# Side-chain replacements in a minibinder against ribosome hibernation promoting factor

The target is bacterial ribosome hibernation promoting factor.

Target sequence: MKIKVTSRRIELSEDMKGRATMEIEKLGRFFDNIISASLVLTQDKHRFDGELTMNVSRSNLVAKASTEDMFATIEEVTDKMAAQLKKHKEKIKDRKQKGVASKKAKVELTTSVDDVEL

Starting minibinder: HPNLVPFNEEQEDLHYAFLYELYELGEAFSEAESEDEIFIAVQRHLGKILRAMGEVLEALPPEDREQVFNEMAQNFVNAVDMARRRLAQ

Backbone model:
Amino acid sequence: MKIKVTSRRIELSEDMKGRATMEIEKLGRFFDNIISASLVLTQDKHRFDGELTMNVSRSNLVAKASTEDMFATIEEVTDKMAAQLKKHKEKIKDRKQKGVASKKAKVELTTSVDDVEL
Amino acid sequence: HPNLVPFNEEQEDLHYAFLYELYELGEAFSEAESEDEIFIAVQRHLGKILRAMGEVLEALPPEDREQVFNEMAQNFVNAVDMARRRLAQ
């Protein structure tokens, strides 16, 4: 997984970058198909905004959080992303079952048509 | 994500079946405690993964097959590399 942490209107310490990277790397423990992650952190007055984008094969997932504490924003945005990754896994499982059933139904229909036509 | 081959509904469903086989491999990787166990997991799952890849490619026009194959192969390589890096830490 390629991880990029970017800031706007704030300067990130190495400690903040390290903490953000660590939280994002924890998401990789749930999913081996994460290609890249990009976290953008910004300050808006007394709030710290985070937007985490993750590329998971042919899907882009986006999570956003806003709190009065930078580390809390990082934790909340990664927690929201973990929930989205879980839903994405469930979608994979459900769509896989649908795809197999559809292929079997198509093959059975084609076979029946061929058997009738002599 | 520029230059992705768009999928119709059948192709997308078949591609999800490939992603599911990668998910099953990833679960086996999570239990691996050595590089040997990673390669054993690959050996056990490779046939299913290759079959799922073949079904996606068969549903595609010939001109799109190389690009989509490279995409799926890169997803597989990335999964193996992530598991090996996790063990090296």

All structures and binding outcomes here are computed predictions, and none has been tested experimentally.

## Round 1: E55D and R85E

E55D and R85E together give a predicted gain and form the new parent. In binder helix 2, the shorter D55 keeps the salt bridge to target K103 and now also rests against that lysine. In helix 3, R85 only grazes target M1, and E85 has no lasting partner. A closer fit at K103 may help, but the two effects cannot be separated.

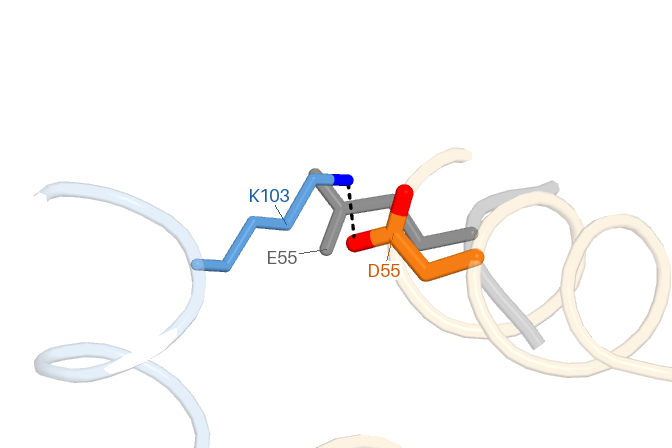
E55D beside target K103, with the old side chain in gray, the new one in orange and target residues in blue. The close-ups each come from a single predicted structure, whose polar contacts are dashed; only those that persist from model to model count as bonds in the text.

## Round 2: L22M and E71G

This pair brings a large predicted loss, and the parent stays. In the parent, helix 1 residue L22 touches target N33, while helix 3 residue E71 lies against target R58 and pairs with its charge. The variant cannot be placed reliably. Glycine removes that salt bridge and tends to destabilize helices, making it a plausible cause.

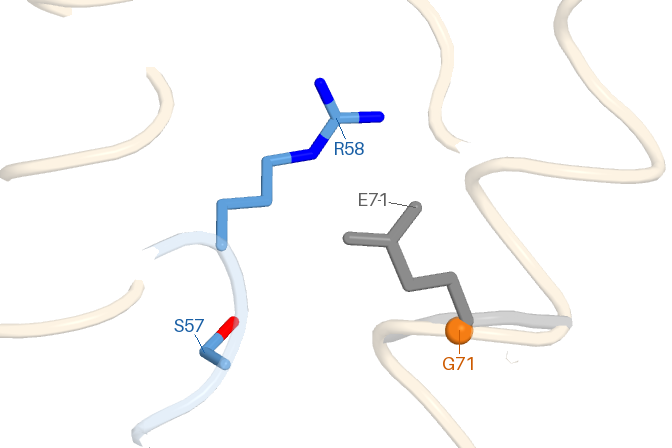
E71G near target S57 and R58, with the variant overlaid on the parent's pose.

## Round 3: V5I, F7K and Y23Q

The variant is expected to be a much weaker binder and is dropped. The parent engages target R58 through a backbone hydrogen bond from V5 and the ring of F7, both in its N-terminal loop, while Y23 in helix 1 meets target K89. No dependable complex emerges for the variant, though a lysine near R58 could be repelled.

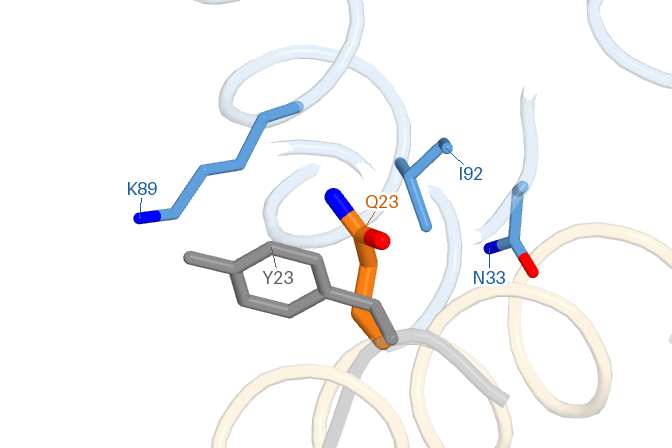
Y23Q near target N33, K89 and I92, superimposed on the parent's pose.

## Round 4: E9D and L22A

A predicted loss follows these helix 1 replacements, so neither is kept. The parent's E9 only brushes target R95, whereas L22 sits against target N33. Alanine may be too small to maintain that contact, but the variant's position is too uncertain to tell.

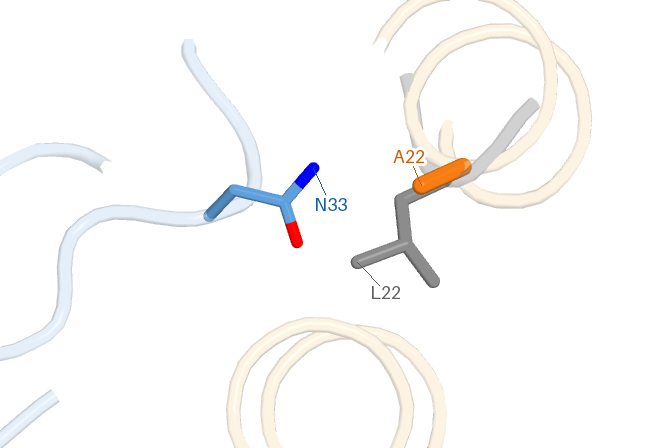
L22A beside target N33.

## Round 5: L19T and L22Y

These replacements also yield a predicted loss, leaving the parent unchanged. The two helix 1 leucines contact target I92 and N33, respectively. Threonine is shorter and less suited to a helix, and tyrosine is bulkier. Either could disturb the fit, but the modelled complex is unreliable.

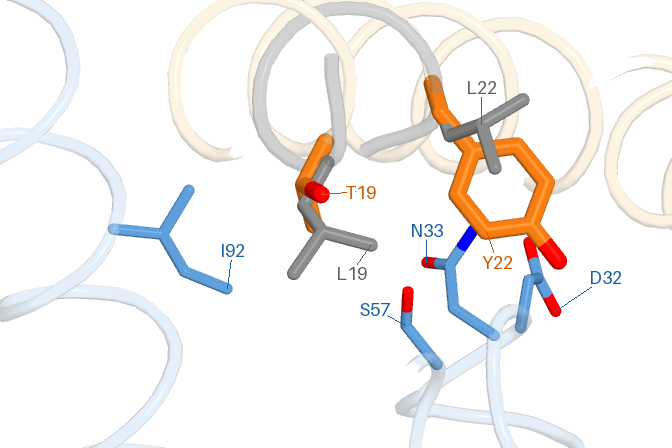
L19T and L22Y with target D32, N33, S57 and I92.

## Round 6: L4R and D55E

The predicted loss is large, and the pair is discarded. In the parent, loop residue L4 leans on target R58 and D55 pairs with target K103. The variant has no well-defined placement. Since E55 forms the same salt bridge in the starting design, suspicion falls more on R4, which brings positive charge toward R58.

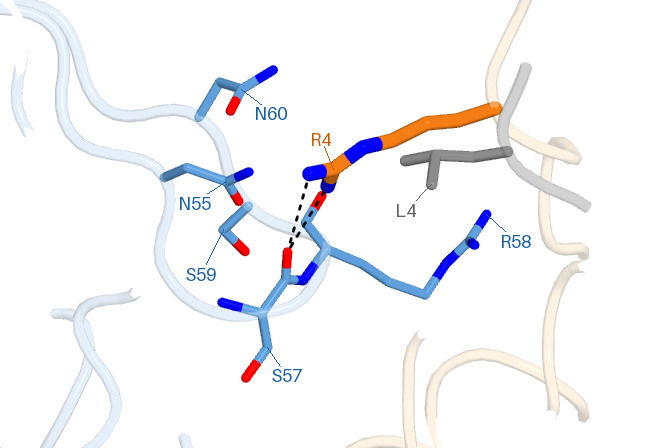
L4R beside target S57, R58 and S59.

## Round 7: D13N and Y23L

This variant is expected to be a stronger binder and becomes the parent. In helix 1, N13 gives up the aspartate's salt bridge to target R95 and lies against target K98. Where Y23 touches only K89, L23 reaches target F31, K89 and K93, suggesting that leucine suits the ring and lysine stems there.

In helix 3, N78 gains a hydrogen bond to target N33, and M82 settles against N33 and I34. The binder's E10 loses its salt bridge to target K106, and L22 leaves N33. The gain may come from this wider rearrangement.

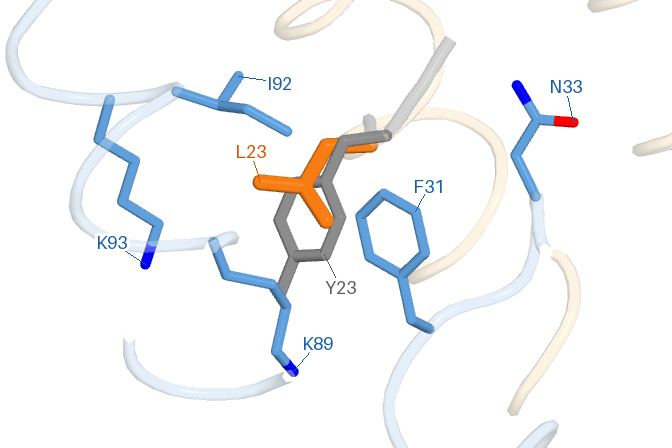
Y23L among target F31, N33, K89, I92 and K93.

## Round 8: E12Q and L23F

The result is a large predicted loss, and the parent is retained. Neutral Q12 loses the salt bridge from helix 1 to target R95. F23 still meets target K89 and K93, but not F31. In helix 3, N78 loses its hydrogen bonds to target N33 and the I34 backbone, and M82 leaves N33. Both the missing charge and a shift caused by the larger ring could contribute.

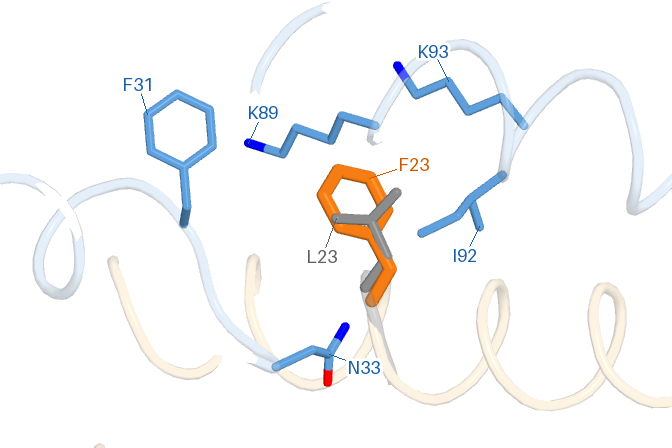
L23F among target F31, N33, K89, I92 and K93.

## Round 9: F7L, H15W and A79V

Together these give a predicted gain, and all are carried forward. Loop residue L7 and helix 1 residue W15 both keep contact with target R58, where tryptophan's broad ring may suit the flat, charged guanidinium group. In helix 3, A79 barely reaches target D32 and N33, whereas V79 rests against N33. The binder also gains contacts from N13 to target G99 and N78 to I35, and a hydrogen bond from N75 to N33. No replacement can be credited alone.

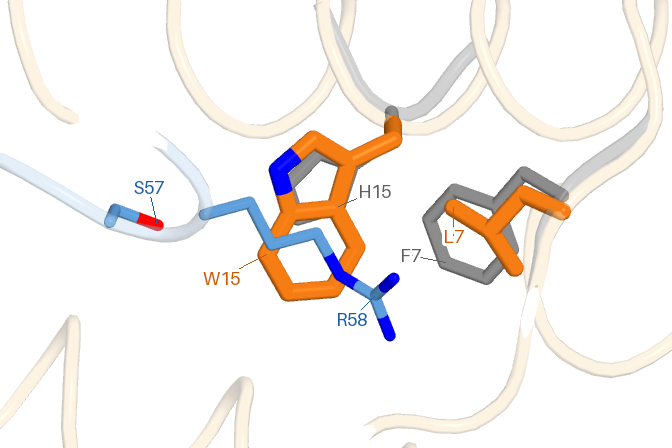
H15W and F7L beside target S57 and R58.

## Round 10: L4A, L23I and N78E

A much weaker binder is expected, so the parent stands. A4 retains little of leucine's contact with target R58. I23 keeps target K89 and exchanges K93 for F31 and I92. E78 hydrogen-bonds to the backbone of target M1 and touches N33, but loses asparagine's bonds to N33 and the I34 backbone, along with its I35 contact. Binder Y16 also separates from target K91. New contacts from A17 to target K96 and L19 to S57 apparently do not compensate.

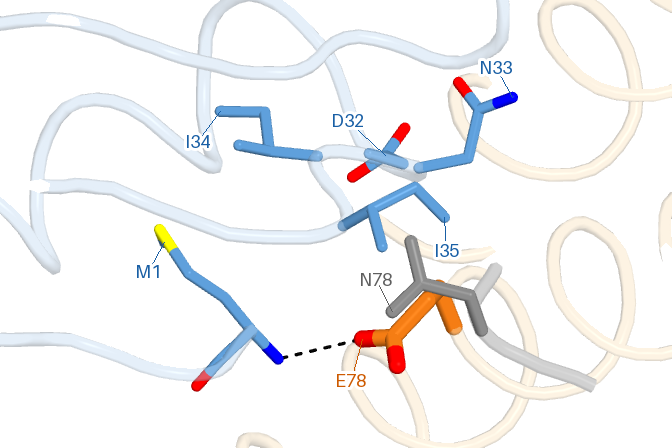
N78E with target M1, D32, N33, I34 and I35.

## Round 11: Y16A, Y20F and N75D

These produce a large predicted loss and are rejected. In helix 1, A16 still touches target I92 and R95, but loses tyrosine's hydrogen bond and contact with K91. F20 keeps target K93 and K96 and adds I92. D75 holds target S57 but loses the bond to N33, perhaps because aspartate cannot donate one. Binder N78 also loses its bond to N33, and E12 its salt bridge to R95, so the damage spans both helices.

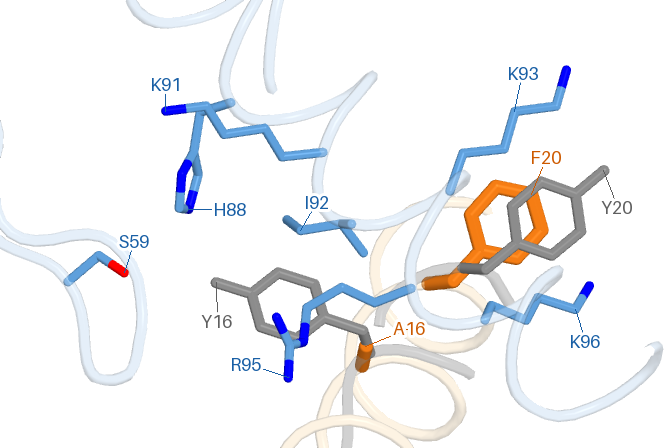
Y16A and Y20F with target K91, I92, K93, R95 and K96.

## Round 12: E10N, W15Y and R86P

The variant shows a predicted loss and is set aside. Position 10 trades a marginal contact with target K106 for one with S102, and Y15 stays against target R58. P86 drops a faint contact with target D32 and may distort the end of helix 3. The binder also loses the contact from N13 to target G99 and the hydrogen bond from Y16 to K91, for reasons the local changes leave unclear.

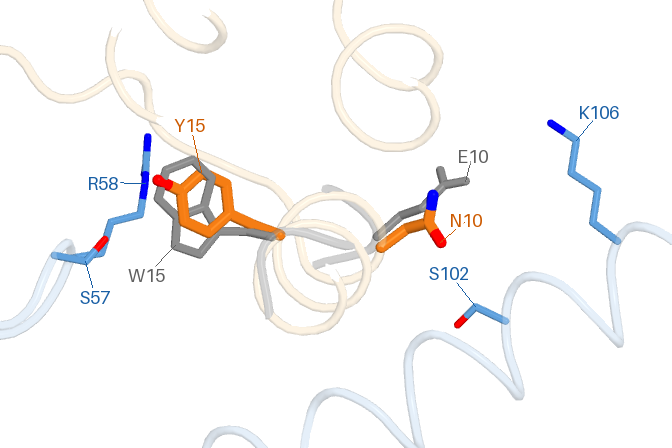
W15Y and E10N with target S57, R58, S102 and K106.

## Round 13: N75E and D81E

This helix 3 pair causes a large predicted loss, and the parent remains. Position 81 has no stable target contact in either form. E75 keeps the hydrogen bonds to target N33 and S57 and presses against S57, yet neighboring N78 loses its hold on target N33, I34 and I35. The longer, charged side chain may displace this part of the helix.

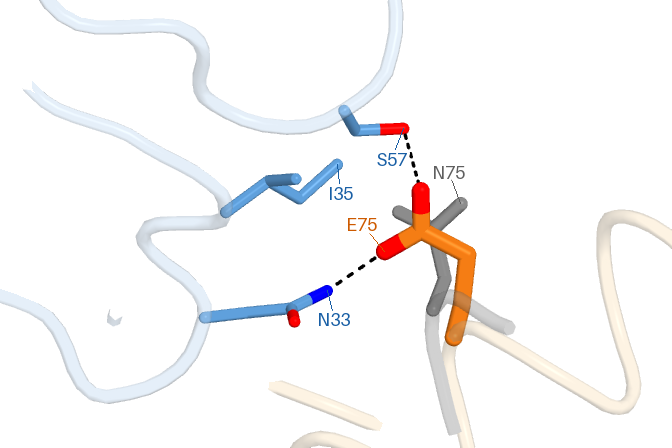
N75E beside target N33, I35 and S57.

## Round 14: D55S, E71F and N75L

The variant is expected to bind far more weakly and is not adopted. It removes the acids that pair with target K103 and R58, and the amide that hydrogen-bonds to target N33 and S57. No trustworthy arrangement is predicted, consistent with a need for these polar contacts as a group.

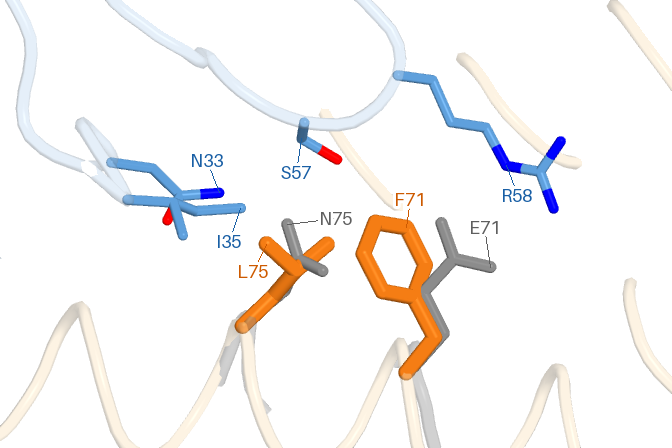
N75L and E71F near target N33, S57 and R58, overlaid on the parent's pose.

## Round 15: L19Q and Q74G

Predicted binding is essentially unchanged, and the parent is kept. Q19 preserves leucine's contact with target I92 and adds a hydrogen bond to N33, while binder E27 loses its salt bridge to target K89. These changes may offset each other. Position 74 in helix 3 has no persistent target contact before or after.

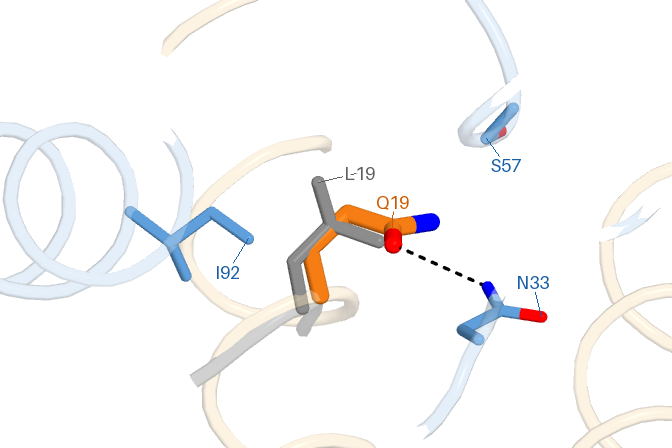
L19Q beside target N33, S57 and I92.

## Round 16: L7Q, E10W and Y16W

These replacements lead to a large predicted loss and are not retained. In the parent, L7 lies against target R58 and E10 skims target K106. Y16 contacts target K91, I92 and R95 and hydrogen-bonds to K91. Tryptophan is bulkier and lacks tyrosine's hydroxyl, which could spoil that fit, but the variant's placement is too uncertain to show a cause.

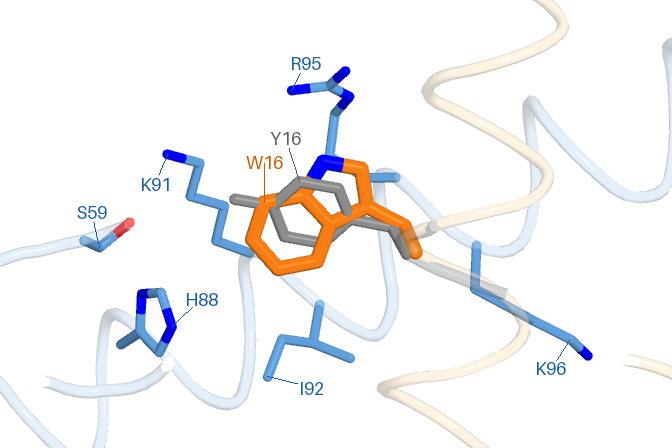
Y16W near target K91, I92 and R95, superimposed on the parent's pose.

## Final design and target preferences

The best design comes from round 9 and carries F7L, D13N, H15W, Y23L, E55D, A79V and R85E. It has a confidently modelled interface and is expected to be a much stronger binder than the starting design.

Final minibinder: HPNLVPLNEEQENLWYAFLYELLELGEAFSEAESEDEIFIAVQRHLGKILRAMGDVLEALPPEDREQVFNEMAQNFVNVVDMARERLAQ

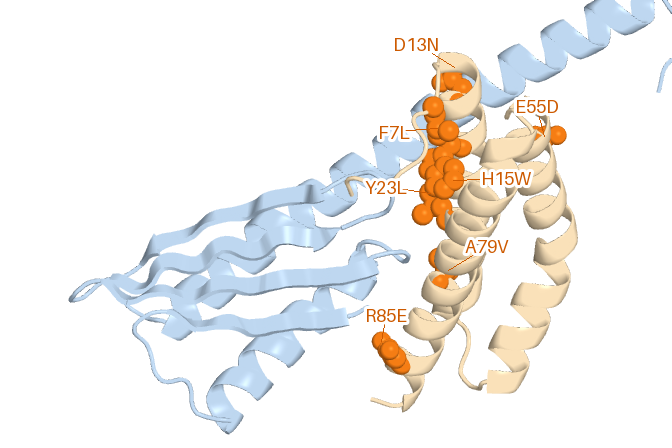
The final complex, with the target in pale blue, the binder in pale orange and side chains that differ from the start as orange spheres.

Because replacements come in groups, individual preferences are inferences. Around target R58, the predictions favor nonpolar or aromatic side chains at binder L4, L7 and W15, a backbone hydrogen bond from V5, and an acid at E71.

Along the target's basic helical surface, they favor Y16 against K91, I92 and R95, Y20 against K93 and K96, and leucine at position 23. Acids at binder E12, E27 and D55 pair with target R95, K89 and K103. Position 13 can be neutral, and position 19 appears to accept leucine or glutamine against target I92.

Around target N33, the predictions favor short amides at N75 and N78, which also hydrogen-bond to target S57 and the I34 backbone, respectively, with nonpolar V79 and M82 alongside. They argue against positive charge near target R58, removing the acids at binder positions 12 or 71, replacing Y16, and substituting acids for N75 or N78.